The target is a nucleotidyltransferase domain-containing protein from Archaea, and the sequence here may cover just one domain of it. Its binding site spans helices, strands and loops, mixing tyrosines and aliphatic side chains with charged arginines and aspartates.

Target sequence: MQIIRDTVINEARKEGVKVKDIILFGSRARGDYKEDSDWDLLIVVGSSPDRESVRRLQYRIYRALSRNRIYCDIIVVSEEYYVKYKNIVGTIAYYAHQEGKRVE

The starting design is a helical minibinder of 90 residues: SAEEIIERADRALRKLRRQMRKLHALLDSGMDLEEKIEALKKVIKVADKMAKKLRKEVDENPAPSQKQEKQLDILEVQLEVVKDQLKEQQ

Predicted structure:
């Protein structure tokens, strides 16, 4: 988990983006994962980057983790988005809030 | 449907990820990569066609769900990374 956290923070810093939280959700958070299960990561950032900036950061984080043979599904959202949607059923933010675990 | 788009994108992601893991294992071992490169190229081609089809379906929907957009973004981003990594091998 520490390599994931360090990689995410380092890549976000290169893009001038502050990471507010990293939340593991899905099978790894629930404990019903298999050995080769991917990690579902919601990365909450302190800015409201446009769609292109979000995709560039998602690209950089996935690439950096995959080079270390760690394969994560990366979703970047603003803190504003997370606060707004964490209580709305059917959203990624909701499931991350309900079952997610902070990556410390 | 929204669930169908998500499932098709997820299936494409699983296939792409599986082939990438096989290629990375061979890179780390120093074994013959040619067959795995060709297998990965085939999976990339199929996944790329699927991603383009799904993007058109989502763009033609006047009210696509946020989950659809995020799942398709994941597929498109990982395809882009895998394509770039394959270029580095050539």
């Amino acid at each position: 988990m520490q390599i994931i956290r360090d990689t995410v923070i380092n890549e976000a810093r290169k893009e001038g983006v502050k990471v507010k939280d990293i939340i593991l959700f899905g099978s790894r958070a629930r404990g019903d994962y298999k050995e080769d299960s991917d990690w579902d990561l919601l990365i909450v950032v302190g800015s409201s980057p446009d769609r292109e900036s979000v995709r560039r950061l998602q690209y950089r984080i996935y690439r950096a983790l995959s080079r270390n043979r760690i394969y994560c599904d990366i979703i970047v959202v603003s803190e504003e988005y997370y606060v707004k949607y964490k209580n709305i059923v059917g959203t990624i933010a909701y499931y991350a809030h309900q079952e997610g675990k902070r990556v410390e | 449907s929204a669930e169908e788009i998500i499932e098709r994108a997820d299936r494409a992601l699983r296939k792409l990820r599986r082939q990438m893991r096989k290629l990375h294992a061979l890179l780390d071992s120093g074994m013959d990569l040619e067959e795995k490169i060709e297998a990965l190229k085939k999976v990339i081609k199929v996944a790329d066609k699927m991603a383009k089809k799904l993007r058109k379906e989502v763009d033609e929907n006047p009210a696509p769900s946020q989950k659809q957009e995020k799942q398709l973004d994941i597929l498109e981003v990982q395809l882009e990374v895998v394509k770039d990594q394959l270029k580095e091998q050539q």

All structures and binding effects described here are inferred by computation rather than observed in experiments. Each design is compared with the parent sequence, meaning the best one so far.

## Design 1: E80L and V81I

What do E80L and V81I do in the binder's third helix?

Prediction: They are predicted to diminish binding sharply. In the parent sequence, Glu80 lies against the target's Tyr59, and Val81 nestles among target Tyr59, Tyr62 and Arg63. The mutant cannot be placed reliably on the target, so its contacts offer no explanation.

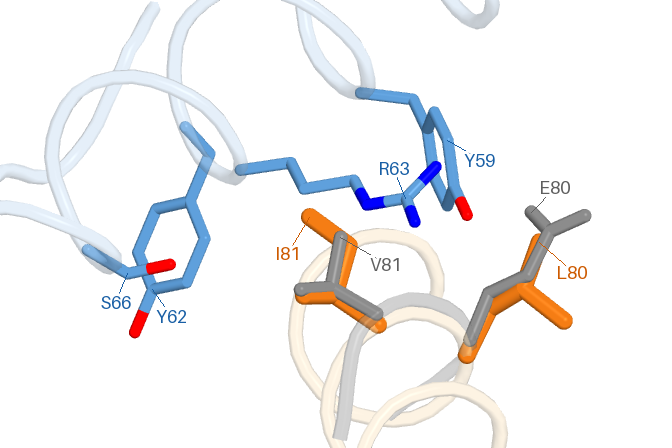
V81I and E80L near target Tyr59, Tyr62 and Arg63, with old side chains in gray, new ones in orange and target residues in blue. Each close-up shows one of several predicted models, with close polar atoms joined by dashes; the discussion ignores those that don't recur across predictions.

## Design 2: E69D

Does shortening an acidic side chain with E69D matter?

Prediction: The predicted effect is neutral. Binder Glu69 only grazes target Arg51, whereas Asp69 forms a salt bridge with it. The new pairing brings no clear advantage, and the mutation is not kept.

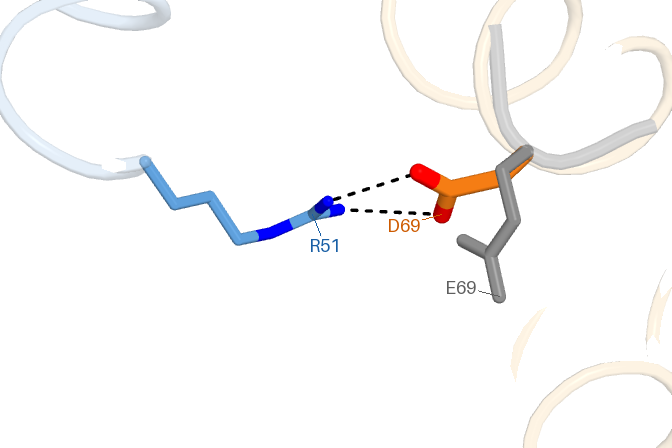
E69D beside target Arg51.

## Design 3: R17W and E80Y

How do the aromatic mutations R17W and E80Y fare?

Prediction: Modelled binding is essentially unchanged, so the parent sequence stays. In the binder's first helix, Trp17 trades arginine's salt bridges to target Asp38 and Asp73 for packing against those residues and Asp36. Tyr80 still meets target Tyr59. Gains and losses may cancel.

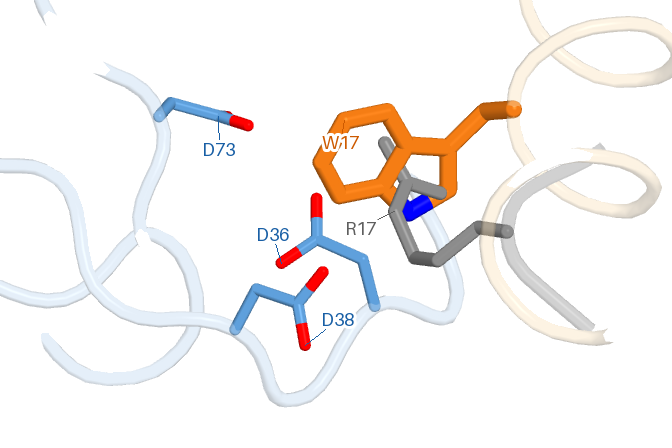
R17W with target Asp36, Asp38 and Asp73, the old binder overlaid on the new pose.

## Design 4: K70M

What if K70M removes a charge from the third helix?

Prediction: The predicted effect is positive, and K70M joins the parent sequence. Lys70 rests against target Ile75, Tyr81 and Ile92, and Met70 keeps the latter two. Since it adds no contacts, the likely benefit is that an uncharged side chain better suits this hydrophobic patch.

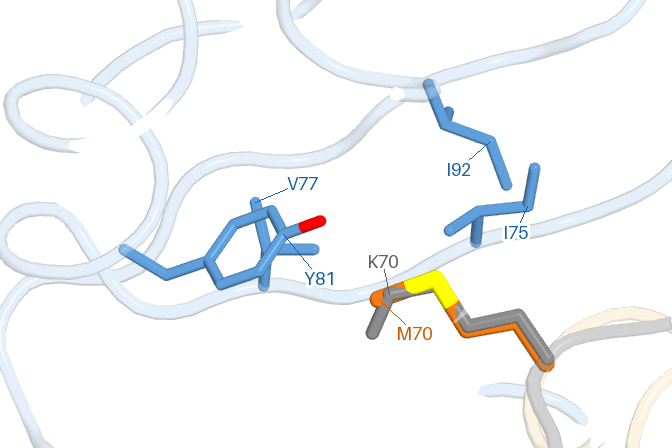
K70M among target Ile75, Val77, Tyr81 and Ile92.

## Design 5: V77L and Q78H

How does the middle of that helix respond to V77L and Q78H?

Prediction: The pair is predicted to diminish binding greatly. Leu77 keeps valine's contacts with target Gln58 and Tyr59 but loses Arg55. His78 keeps glutamine's hydrogen bond to target Tyr62 but loses the one to target Asp73. The binder's Asp73 and Glu76 also lose their salt bridges to target Arg55. Either mutation could be responsible.

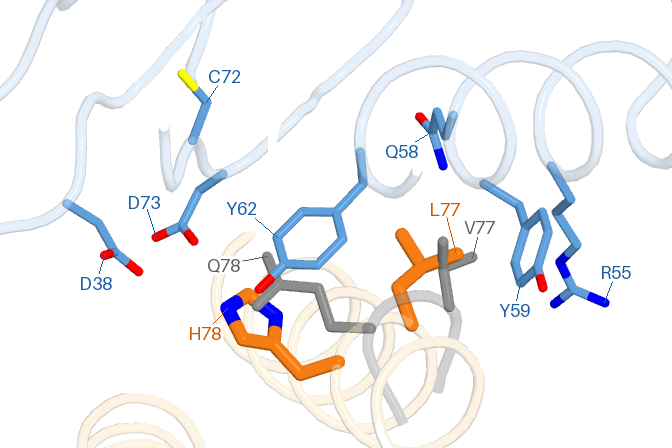
Q78H and V77L near target Arg55, Gln58, Tyr59, Tyr62 and Asp73.

## Design 6: E88Y and Q89L

What comes of E88Y and Q89L, near the binder's C-terminus?

Prediction: They are predicted to boost binding, and both are carried forward. Glu88 only brushes target Arg67, while Gln89 and the new Tyr88 and Leu89 make no lasting contact with the target. The contacts do not explain this gain.

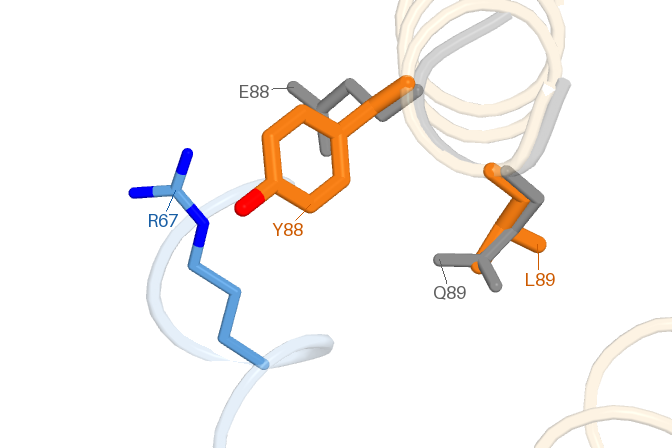
E88Y and Q89L with target Arg67.

## Design 7: H24N

Can asparagine stand in for histidine through H24N?

Prediction: The predicted effect is negative. Like His24, Asn24 in the first helix touches target Arg69 and hydrogen-bonds to target Tyr71, but it no longer packs against that tyrosine. The histidine ring probably supplies useful surface that the smaller amide lacks.

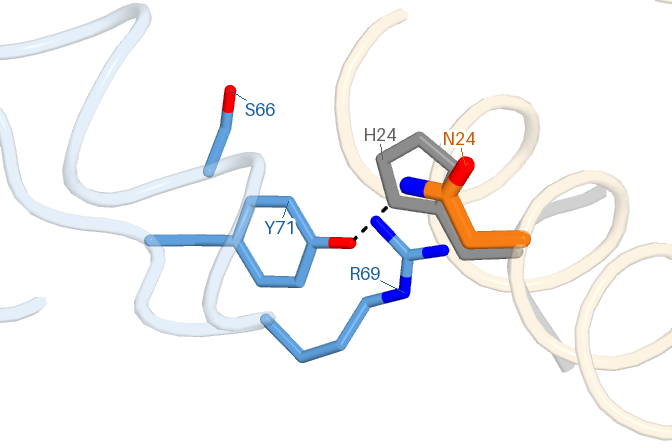
H24N beside target Ser66, Arg69 and Tyr71.

## Design 8: E80D and V81D

What happens when E80D and V81D put aspartates side by side?

Prediction: Expected binding diminishes steeply. The shorter Asp80 scarcely reaches target Tyr59. Asp81 loses valine's contact with that ring, though it keeps target Tyr62 and Arg63 and gains a hydrogen bond to Ser66. Lost packing and a charge in an aromatic niche are plausible costs.

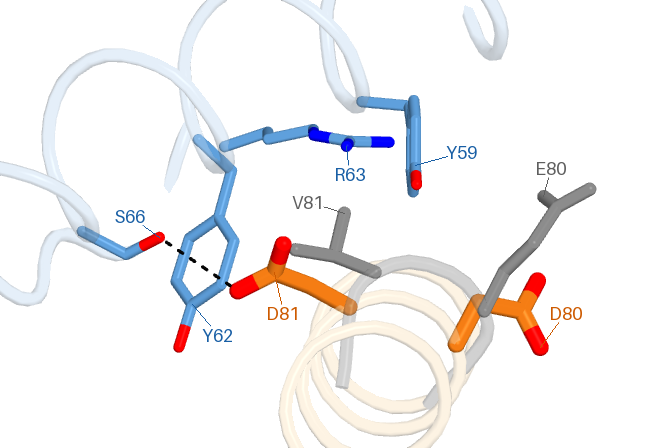
V81D and E80D near target Tyr59, Tyr62, Arg63 and Ser66.

## Design 9: Q66F and I74P

Where do Q66F and I74P take the design?

Prediction: Together they have a negative predicted effect. Phe66 still touches target Tyr81 but cannot make glutamine's hydrogen bonds to Tyr81 and Tyr85. Pro74 retains isoleucine's contact with target Asp73 and loses Ile75. Proline, lacking a backbone NH, may also disturb the helix.

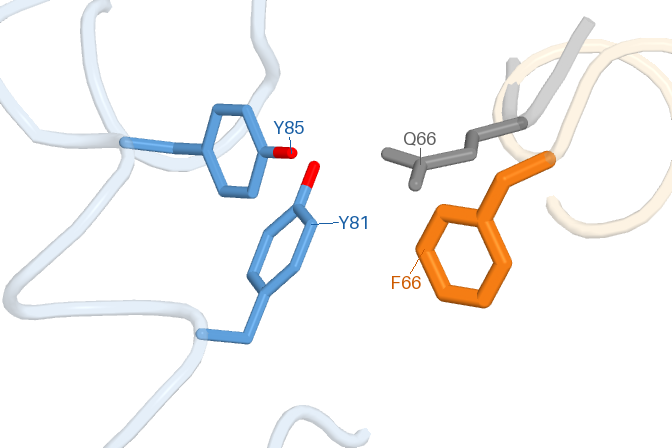
Q66F beside target Tyr81 and Tyr85.

## Design 10: Q66E and K67R

Do Q66E and K67R shift the balance?

Prediction: Predicted binding stays about level, and neither mutation is kept. Glu66 holds on to target Tyr81 but loses the hydrogen bond to Tyr85. Lys67 hydrogen-bonds to the backbone of target Gly90, which Arg67 merely skims. These bonds appear dispensable here.

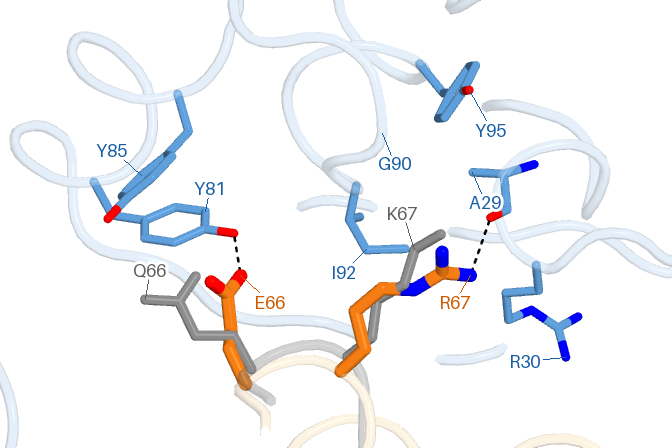
Q66E and K67R near target Tyr81, Tyr85, Gly90 and Ile92.

## Design 11: R21W and Q78Y

What follows from adding rings with R21W and Q78Y?

Prediction: The predicted effect is strongly negative. In the parent sequence, Arg21 leans on target Tyr71, and Gln78 hydrogen-bonds to target Tyr62 and Asp73. No trustworthy bound arrangement emerges for the mutant, leaving the cause uncertain.

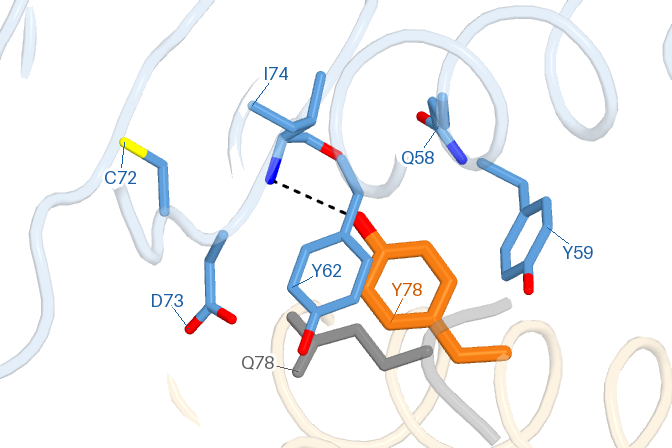
Q78Y with target Gln58, Tyr59, Tyr62 and Asp73.

## Design 12: Q78F

What does Q78F do on its own?

Prediction: It is predicted to diminish binding. Phe78 lies against target Gln58, Tyr59 and Tyr62, but glutamine's hydrogen bonds to target Tyr62 and Asp73 vanish and the binder shifts position. Extra packing seems a poor substitute for those polar links.

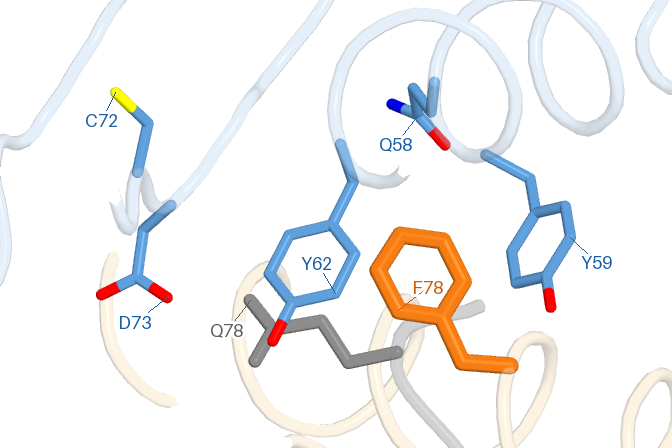
Q78F among target Gln58, Tyr59, Tyr62 and Asp73.

## Design 13: I74S and E80W

What if I74S shrinks one side chain while E80W enlarges another?

Prediction: The combination is predicted to boost binding greatly and becomes the parent sequence. Where binder Ile74 touches target Asp73 and Ile75, Ser74 instead hydrogen-bonds to the backbone of the target's own Ile74. Trp80 takes over glutamate's contact with target Tyr59. A small hydroxyl may suit the strand backbone, and a broad ring the tyrosine, but this design cannot separate their contributions.

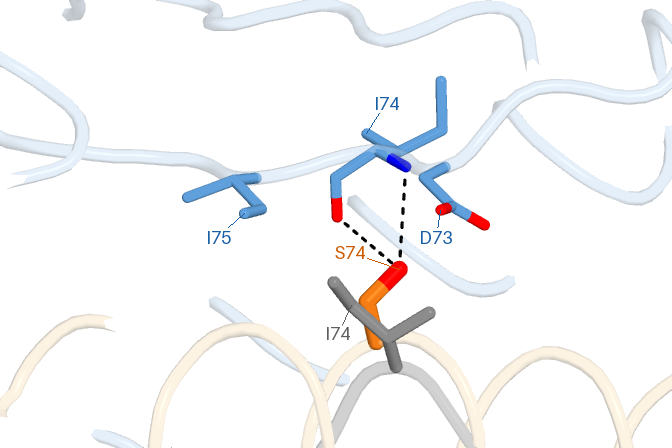
I74S beside target Asp73, Ile74 and Ile75.

## Design 14: D73T

How does the binder respond to D73T?

Prediction: Modelled binding diminishes sharply. Binder Asp73 forms salt bridges with target Arg51 and Arg55, whereas neutral Thr73 makes only glancing contact with target Arg55 and Gln58. The arginines apparently need an acidic partner here.

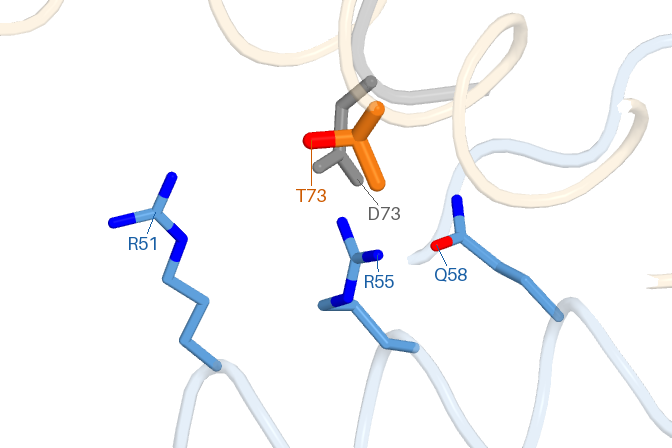
D73T near target Arg51, Arg55 and Gln58.

## Design 15: S74V and Q78W

What is the effect of the more hydrophobic pair S74V and Q78W?

Prediction: A large negative effect is predicted. Val74 touches target Asp73 but lacks serine's bond to the strand backbone. Trp78 packs against target Tyr62 and Tyr71, and hydrogen-bonds to the backbone of target Cys72 in place of Asp73. The new contacts seemingly fail to make up for the original hydrogen bonds.

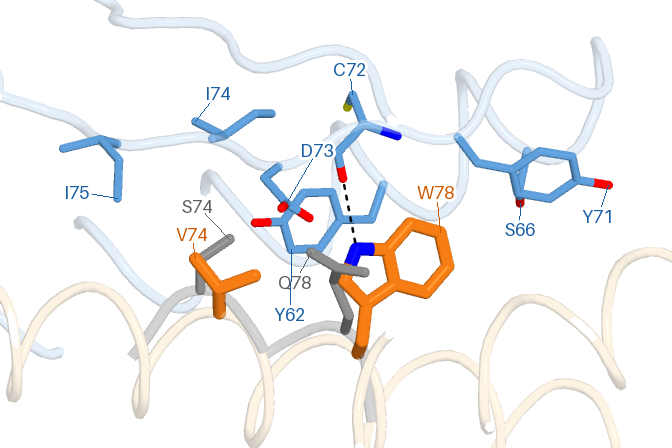
Q78W and S74V near target Tyr62, Tyr71, Cys72, Asp73 and Ile74.

## Design 16: K67S and W80E

What happens when K67S accompanies W80E, which restores glutamate?

Prediction: The predicted effect is roughly neutral, and the parent sequence stands. Ser67 touches target Ile92, as lysine does. Glu80 keeps the contact with target Tyr59 and adds a salt bridge to target Arg55. This hints that Ser74 matters more than Trp80 in design 13, though K67S clouds the comparison.

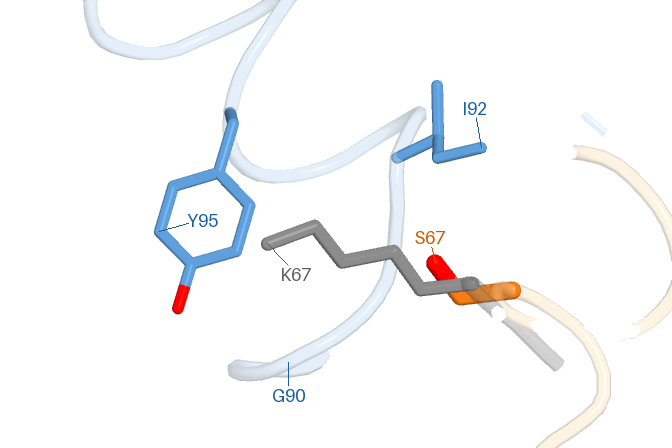
K67S with target Gly90, Ile92 and Tyr95.

## The best design

Design 13 is the best overall, with predicted binding far better than the start. It carries K70M, I74S, E80W, E88Y and Q89L.

Final sequence: SAEEIIERADRALRKLRRQMRKLHALLDSGMDLEEKIEALKKVIKVADKMAKKLRKEVDENPAPSQKQEMQLDSLEVQLWVVKDQLKYLQ

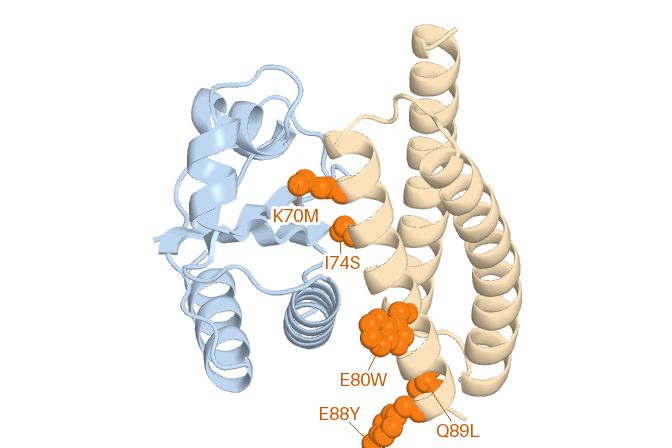
The final complex, with the target in pale blue, the binder in pale orange and side chains that differ from the start as orange spheres.

## What this target wants

The predictions favor an interface carried mainly by the binder's third helix. They prefer hydrophobic Met70 against target Ile75, Tyr81 and Ile92, and acidic Asp73 facing target Arg51 and Arg55. Further along, they favor small, polar Ser74 beside the strand backbone and Gln78 bonded to target Asp73.

Compact Val77 and Val81 fit around target Tyr59, although their replacements appear only in paired mutations. Binder position 80 is more forgiving, accommodating glutamate or an aromatic ring. On the first helix, the predictions favor the His24 ring against target Tyr71, while Arg17 and Arg21 pair with target aspartates.

The models argue against removing the charge at binder position 73, putting rings at 78 or trading His24 for asparagine. With less certainty, they also disfavor proline or valine at 74 and aspartate at 81. Matching each patch's chemistry seems to count for more than simply adding contacts.